Q: Which surface of the target does this binder cover? The target is a phage protein from Veillonella, and the sequence shown may be one domain of it. The binder is a 72-residue minibinder.
Target sequence: MKKIECNYFGQGQYIYFNISRLAQLEQAIGVKAMELITTVPGLTELLHAFSIGLAHEQRQTPNWYANRIDELLEEGVTFDELSTVVLKALIGSGLLGKKAYAMAFPDEAVESDNEEVKN
Starting binder sequence: MSKEKKEELFELKIMLIYAILAFRADAQKIARELKKEGGSDEEIKKEIKEELPDFIELIESLYDEIEEKKKQ

Predicted starting complex, target first:
């Protein structure tokens, strides 16, 4: 999985999803994680995604994140910015497969080419 | 079209949505941050234009993948 920089809720934080966190997210929202990304995530989905994907940074509820997002919106941060970081973390989990991952993280693909060239 | 191919095209649609959303988010962030620093409209537009190559690359990658799926 890929860790995505997320400074909205604290400096130097990273959001990510492994299989365990994807399963927790699906349980919390009652739908498959794939359905989260068919459009822009809804408010409930976004809050649970932050609560679960940032659990290693702070153990906070979806409601805590709702209050922080209220403050961020007043500062001019947009739902597009918040949704993008969650979507990028979901793609980084491998949820959409290797090709989608390579499209979102092209710099990582360069390293595999070096392994095939010995001279 | 098979069910497996429909699922793969659906995943590519999601990546298109992500690309558009990500570019929009970047443009909004650039505008907000440069306005805080007193940046001009021209400076903001220039900085947003510097994000276009990454967006175009992602769109071109999506097109190539769609065309490759058609050959299968």
């Amino acid at each position: 999985m890929k860790k995505i920089e997320c400074n909205y809720f604290g400096q130097g934080q990273y959001i990510y999803f492994n299989i365990s966190r994807l399963a927790q997210l699906e349980q919390a929202i009652g739908v498959k994680a794939m359905e989260l990304i068919t459009t822009v995530p809804g408010l409930t989905e976004l809050l649970h995604a932050f609560s679960i994907g940032l659990a290693h940074e702070q153990r906070q509820t979806p409601n805590w994140y709702a209050n922080r997002i209220d403050e961020l919106l007043e500062e001019g941060v947009t739902f597009d910015e918040l949704s993008t970081v969650v979507l990028k973390a979901l793609i980084g989990s491998g949820l959409l497969g290797k090709k989608a991952y390579a499209m979102a993280f092209p710099d990582e693909a360069v390293e595999s080419d070096n392994e095939e060239v010995k001279n | 079209m098979s069910k497996e191919k429909k699922e793969e095209l659906f995943e590519l649609k999601i990546m298109l949505i992500y690309a558009i959303l990500a570019f929009r988010a970047d443009a909004q962030k650039i505008a907000r941050e440069l306005k805080k620093e007193g940046g001009s409209d021209e400076e903001i537009k220039k900085e947003i234009k510097e994000e276009l190559p990454d967006f175009i690359e992602l769109i071109e990658s999506l097109y190539d993948e769609i065309e490759e799926k058609k050959k299968q």

A: It covers a mostly helical surface with two loop edges. The target's M34 to T38 end one helix and lead into a loop, T39 to P41. A second loop around G76 runs into a helix carrying D80, E81, L87, K88 and I91. Beyond L96 and G97, another helix offers K98, K99, A100, M103 and A104. So there is a greasy middle, an acidic patch at D80 and E81, and a basic patch at K98 and K99. The binder's helix 1 does most of the work, from F10 to R32, while L58, L62 and E65 on helix 2 reach M103 and K99. Every structure and every verdict on binding here comes from computation, not from an experiment.

Q: The first step is Y18Q. In the starting design, Y18 sits mid-helix 1 against the target's L87, K88 and I91. True or false: the variant is predicted to bind less tightly than the working design does.

A: True, and by a wide margin in the predictions. The model no longer settles on a reliable placement, so no new contacts can be read. Glutamine is polar and has no ring to cover the greasy L87 and I91, which probably hurts. The mutation is dropped.

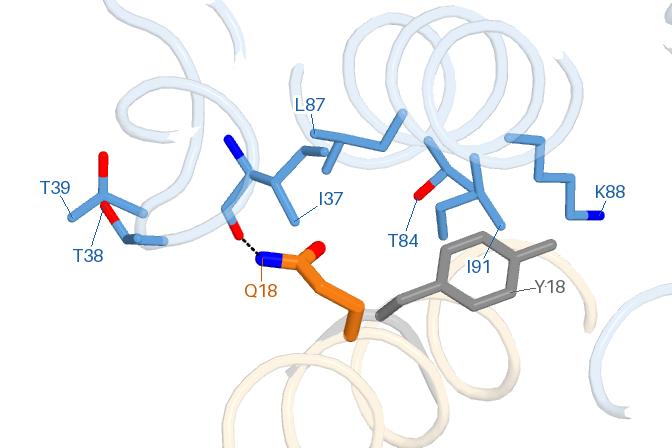
Y18Q, with the old binder side chain in gray, the new one in orange, and the target's I37, T38, T39, T84, L87, K88 and I91 in blue. In every panel, a dashed line is a polar contact in that particular model; the discussion ignores those that don't recur across predictions.

Q: The next step is Y18I at the same position, facing the same L87, K88 and I91. Is it harmful or helpful to the modelled complex?

A: Harmful, by a large predicted drop. Again the complex has no dependable modelled arrangement. Isoleucine is greasy but has no aromatic ring, so greasiness alone seems not to replace tyrosine here. The starting design stays the working design.

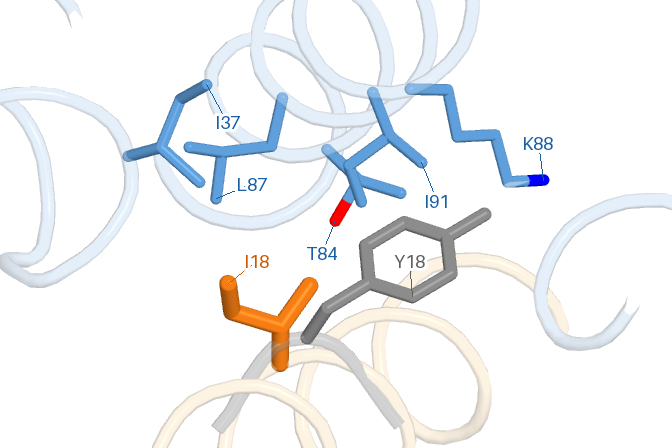
Y18I beside the target's I37, T84, L87, K88 and I91.

Q: Now two mutations together, R24Y and E65T. R24, on helix 1, forms a salt bridge with the target's D80. E65, on helix 2, forms one with the target's K99 and also touches M103. How does the pair rate as a modification to predicted binding?

A: Harmful, most likely; the predicted loss is plain. No trustworthy pose emerges to show what Y24 or T65 would touch. Both replacements are uncharged, so the likely cost is two lost charge pairings, though the pair can't say which matters more. Neither is kept.

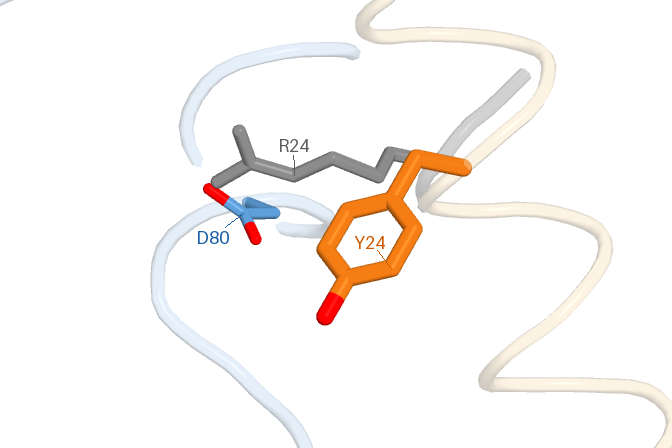
R24Y beside the target's D80.

Q: The next step is A22I. A22 is a small helix 1 residue that only grazes the target's T84. What is the mutation likely to do to predicted binding?

A: Likely diminish it, and severely. The model finds no reliable placement for the variant. Isoleucine is bulkier than alanine and branches close to the backbone, so crowding is a reasonable suspicion, but without a pose it stays one. A22 remains.

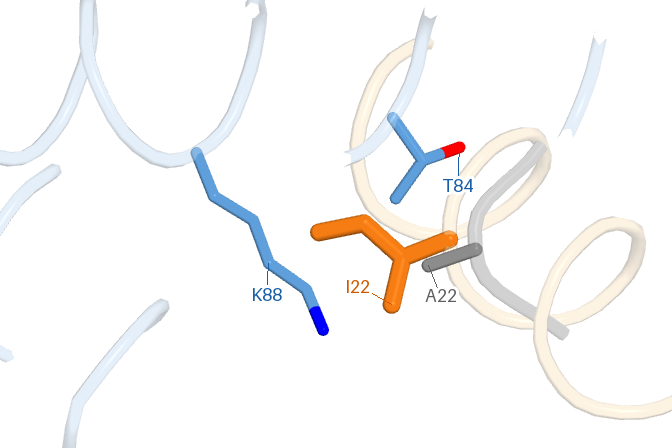
A22I beside the target's T84 and K88.

Q: Next is K71A, in the tail after helix 2, where K71 has no lasting contact with the target. Assuming the variant were built, would it be expected to beat the working design at binding?

A: Most likely, yes; the predicted gain is plain. A71 touches nothing on the target either. Elsewhere, E11 now meets the target's G97 and hydrogen-bonds to the backbone of K98 and K99, while M15 loses I91, and L62 and E65 lose M103. How a change in the tail would bring this about isn't clear from the contacts. K71A is carried forward.

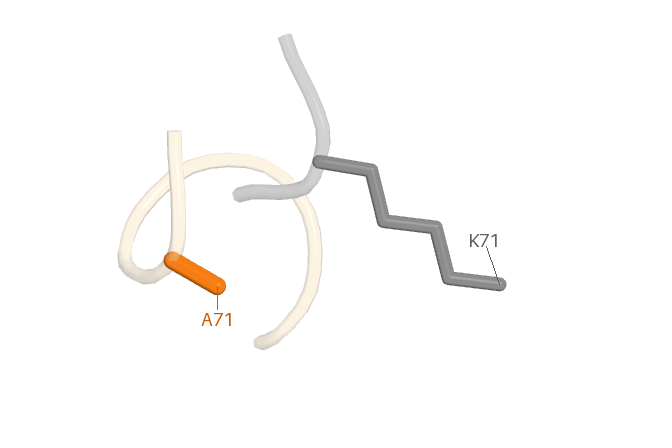
K71A, with the old binder laid onto the new pose and no target residue close enough to be drawn.

Q: Two neighbors on helix 1 change next, L21M and A22L. L21 lies against the target's D80, S83 and T84, and its backbone hydrogen-bonds to T84; A22 still only brushes T84. True or false: this variant is predicted to bind less tightly than the working design.

A: False; predicted binding is roughly equal. M21 keeps the backbone hydrogen bond and now reaches V40, D80 and L87, while L22 rests against T84. E11 loses A100. One greasy side chain replaces another at 21, which may be why little changes, but the two effects can't be separated. The working design stays as it was.

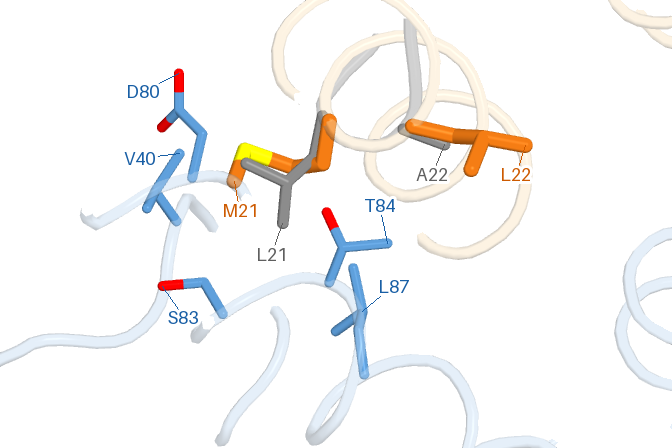
L21M and A22L beside the target's V40, D80, S83, T84 and L87.

Q: Then M15I with Q28F, both on helix 1. M15 nestles among the target's K99, A100 and M103, and Q28 touches and hydrogen-bonds to T78 and D80. Is the pair harmful or helpful in the predictions?

A: Harmful, and heavily so. The modelled pose is too uncertain to give contacts for I15 or F28. Phenylalanine can't make the side-chain hydrogen bonds of Q28, which is one plausible cost; the share owed to M15I is unknown. Both are discarded.

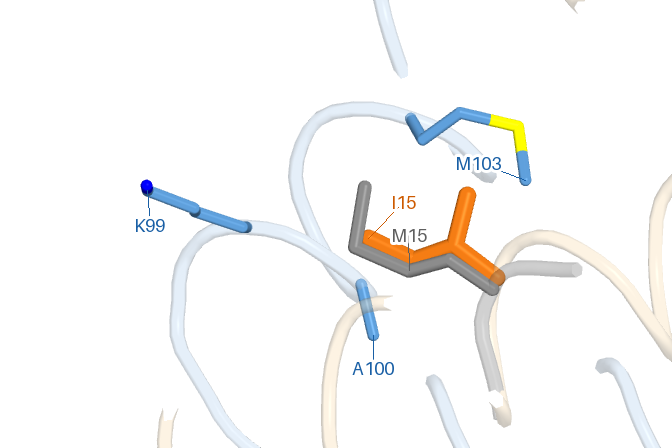
M15I beside the target's K99, A100 and M103.

Q: The next step is Y18F. In the working design, Y18 touches the target's M103 and A104 as well as L87, K88 and I91. How does the mutation rate for predicted binding?

A: Harmful, most likely, by a plain margin. F18 keeps L87, K88 and I91 but loses M103 and A104. I14 gains T38 and L62 regains M103, yet E11 loses G97 and its hydrogen bonds to the backbone of K98 and K99. The ring survives and only the hydroxyl goes, so that polar group probably matters. Y18 stays.

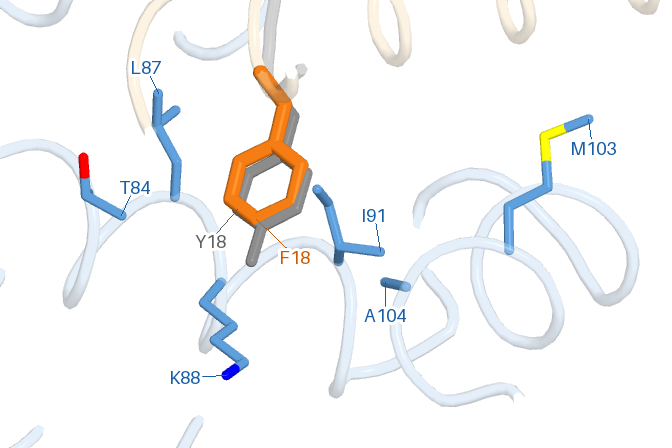
Y18F beside the target's T84, L87, K88, I91, M103 and A104.

Q: Y18W keeps an aromatic side chain facing those same five target residues, but a larger one. What is it likely to do to predicted binding?

A: Likely diminish it, by a large amount. No settled pose comes out, so W18 has no contacts to report. Tryptophan is bigger and lacks tyrosine's hydroxyl, and either difference could be the trouble. The working design is unchanged.

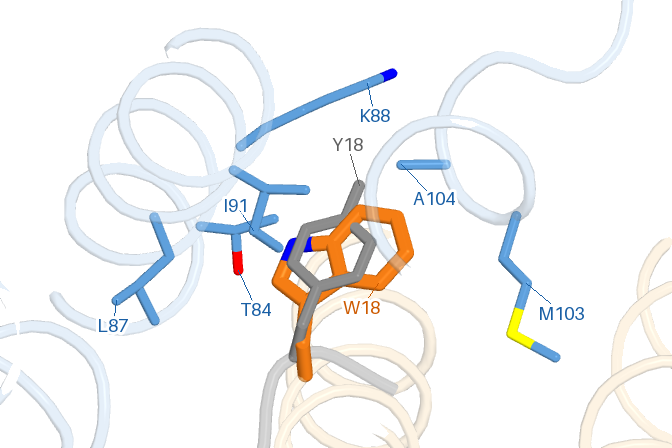
Y18W beside the target's T84, L87, K88, I91, M103 and A104.

Q: Next is K29E, toward the far end of helix 1, where K29 comes only marginally close to the target's E81. Assuming it were built, would it be expected to beat the working design?

A: Probably not; it would fall well short in the predictions. The model can't place the complex with confidence. The mutation puts a negative charge near the acidic E81 where a positive one had been, so repulsion is a likely reason. K29 is retained.

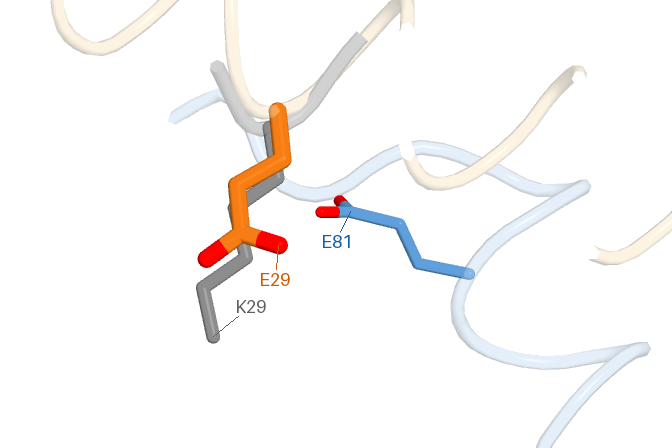
K29E beside the target's E81.

Q: Two helix 1 mutations arrive together, F10H and L21F. F10 lies against the target's M34, I37 and T38; L21 against D80, S83 and T84, with its backbone hydrogen-bonded to T84. True or false: the variant is predicted to bind less tightly than the working design.

A: False; it is predicted to bind more tightly, by a plain margin. H10 keeps M34 and T38, gives up I37, and hydrogen-bonds to the backbone of M34. F21 covers V40, S83 and L87 and keeps the backbone hydrogen bond to T84. E11 loses A100 as a packing partner and I17 loses T39. The new polar contact and the larger greasy surface could each help, but nothing here separates them. Both are carried forward.

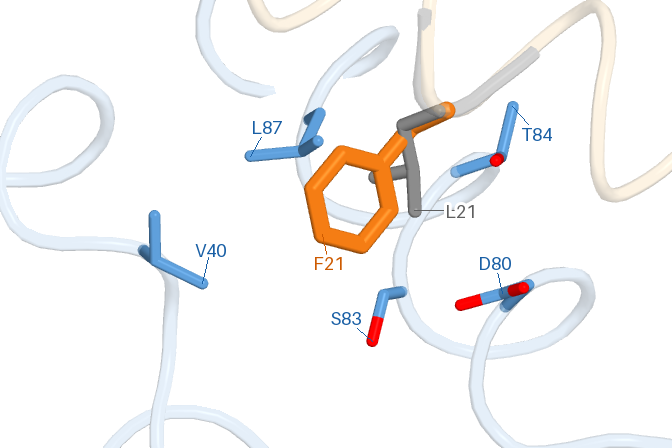
L21F beside the target's V40, D80, S83, T84 and L87.

Q: Y18F comes up again, now in the new working design, where Y18 still meets L87, K88, I91, M103 and A104. Is it harmful or helpful to the modelled complex?

A: Harmful, by a plain predicted margin. This time F18 keeps K88, I91, M103 and A104 and loses L87, while F21 gains D80. The contacts lost differ from the earlier attempt, but the missing hydroxyl is common to both, which again points to it. Tyrosine stays.

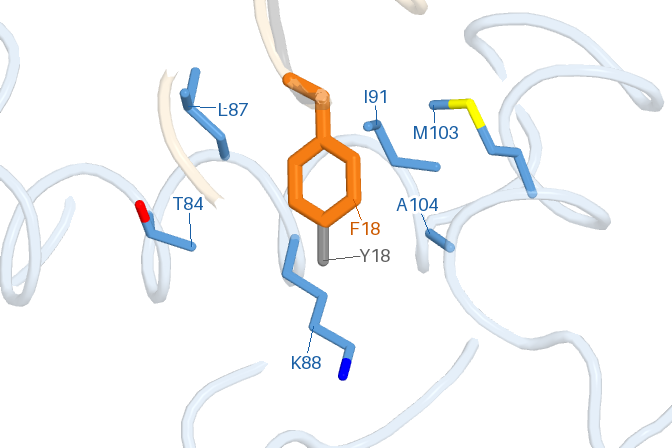
Y18F in the newer working design, beside the target's T84, L87, K88, I91, M103 and A104.

Q: The next step is E11L. E11, early in helix 1, touches the target's G97 and K99 and hydrogen-bonds to the backbone of K98, K99 and A100. How does it rate for predicted binding?

A: Harmful, most likely, and strongly so. L11 touches only L96. I14 trades I91 for L96, M15 trades K99 for I91, I17 loses T38 and L62 gains M103. Leucine's side chain can't hydrogen-bond, so losing E11's polar links to this stretch is the likely cost. E11 is kept.

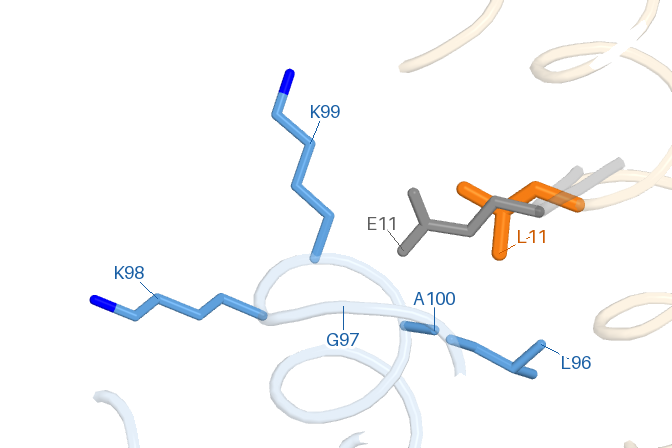
E11L beside the target's L96, G97, K98, K99 and A100.

Q: Now R32Q with L58I. R32, near the end of helix 1, contacts the target's G76 and V77, hydrogen-bonds to the backbone of G76 and forms a salt bridge with E81. L58, on helix 2, touches M103. What is the pair likely to do to predicted binding?

A: Likely diminish it, by a wide margin. Q32 keeps the hydrogen bond to G76 but not the salt bridge, and I58 has no lasting contact. Y18 also loses L87, while F21 gains P41. Glutamine carries no charge to pair with E81, a probable part of the loss, but the two mutations aren't tested apart. Neither is adopted.

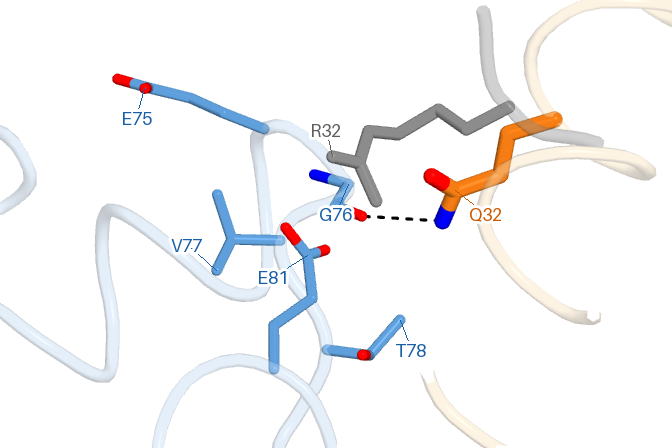
R32Q beside the target's E75, G76, V77, T78 and E81.

Q: On helix 2, L62N is next. L62 has no steady contact with the target in the working design. Assuming it were built, would it be expected to bind better?

A: Probably not; it would fall short by a plain predicted margin. N62 comes only loosely near M103, and F21 gains P41 and D80. Those contacts don't explain the loss. L62 stays.

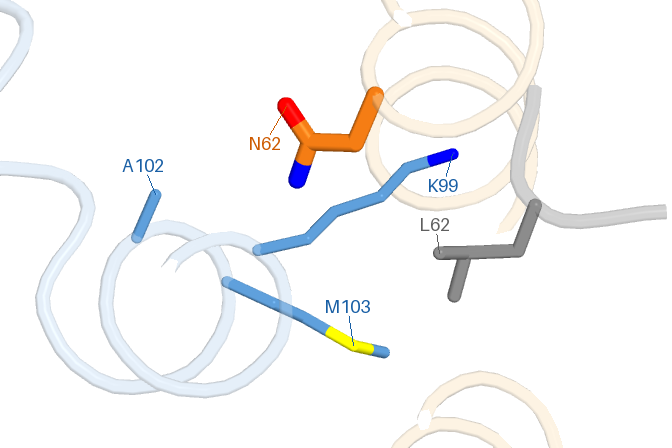
L62N, with the old binder laid onto the new pose, near the target's K99, A102 and M103.

Q: P53A, also on helix 2, changes a residue with no steady target contact. True or false: the variant is predicted to bind less tightly than the working design.

A: False; predicted binding is roughly equal. A53 doesn't touch the target either. F21 gains P41, and K69 ends up near the like-charged K99. A site away from the interface may simply matter little. P53 is kept.

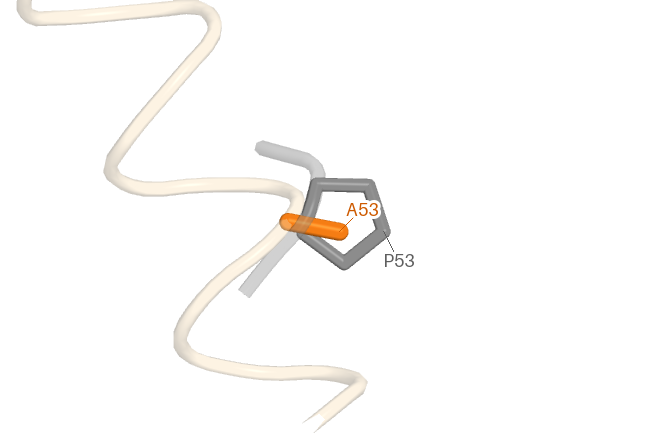
P53A, with no target residue close enough to be drawn.

Q: I14M and M15Q come together on helix 1. I14 faces the target's I37, T38 and I91; M15 faces K99, A100 and M103. Is the pair harmful or helpful in the predictions?

A: Harmful, by a large margin. No dependable pose remains to show new contacts. M15Q puts a polar side chain where a greasy one met A100 and M103, a plausible cost, though I14M may contribute. Both are rejected.

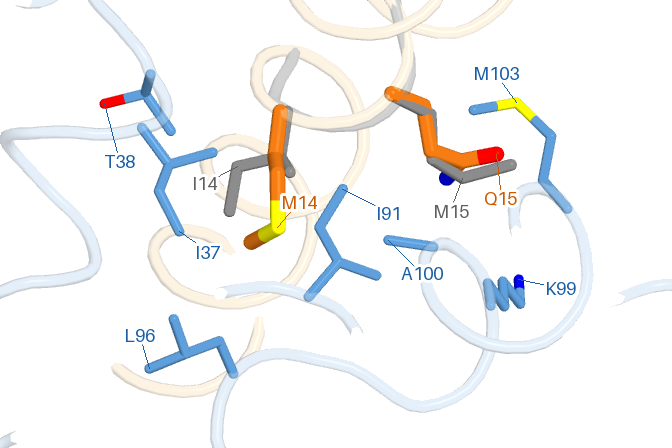
I14M and M15Q beside the target's I37, T38, I91, L96, K99, A100 and M103.

Q: Y63Q is on helix 2, where Y63 has no steady contact with the target. How does it rate for predicted binding?

A: Beneficial, most likely, by a plain margin. Q63 makes no steady target contact either; the one change listed at the interface is F21 gaining D80. That is thin evidence for a cause, so the reason stays open. The mutation is carried forward.

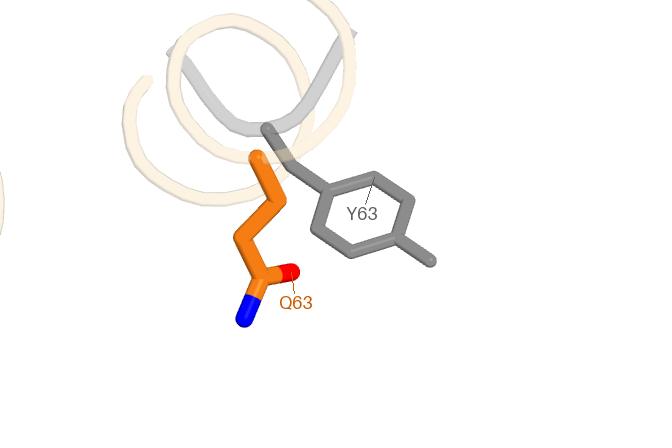
Y63Q, with no target residue close enough to be drawn.

Q: Which design stands as the overall best, and how does it compare with the start?

A: The one carrying F10H, L21F, Y63Q and K71A, predicted to be far better than the start, with a confidently modelled interface.
Final binder sequence: MSKEKKEELHELKIMLIYAIFAFRADAQKIARELKKEGGSDEEIKKEIKEELPDFIELIESLQDEIEEKKAQ

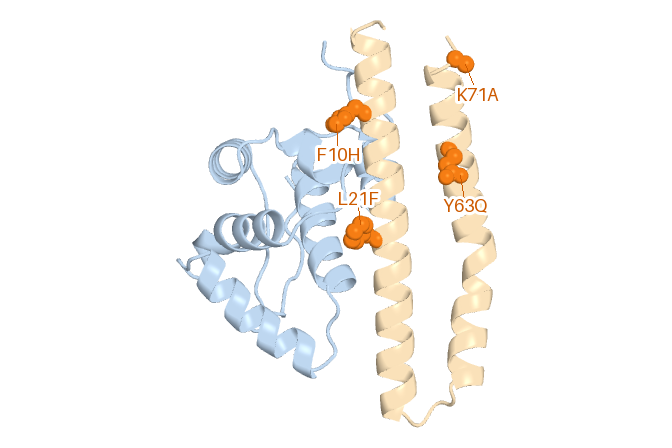
The whole final complex, with the target in pale blue, the binder in pale orange, and the side chains that differ from the start as orange spheres.

Q: What does this target want from a binder?

A: The predictions favor a helix that is greasy in the middle and charged to match at its edges. Position 18 is the clearest case: it wants tyrosine against L87, K88, I91, M103 and A104, since glutamine, isoleucine, tryptophan and phenylalanine all fall short. Beside it, I14, M15 and I17 supply greasy contact. Changes at 14 and 15 do badly, but always in company, so their separate weights are unknown.

Position 21 accepts greasy side chains: methionine is neutral alongside A22L, and phenylalanine is in the final design alongside F10H. H10 adds a hydrogen bond to the backbone of M34, though its own contribution is untested. At 22, isoleucine alone is poor, while leucine is tolerated next to M21.

Facing D80 and E81, the predictions favor positive or polar side chains: R24, Q28 and R32 in contact, with K29 nearby. Only K29E, tested alone, directly warns against adding negative charge there. Facing the K98 to A100 stretch, E11 is worth keeping, as E11L shows; E65 pairs with K99, but was only tested alongside R24Y. Away from steady contact, P53A is neutral, L62N harmful, and Y63Q and K71A helpful for reasons the contacts leave open, so such positions deserve testing rather than assumption.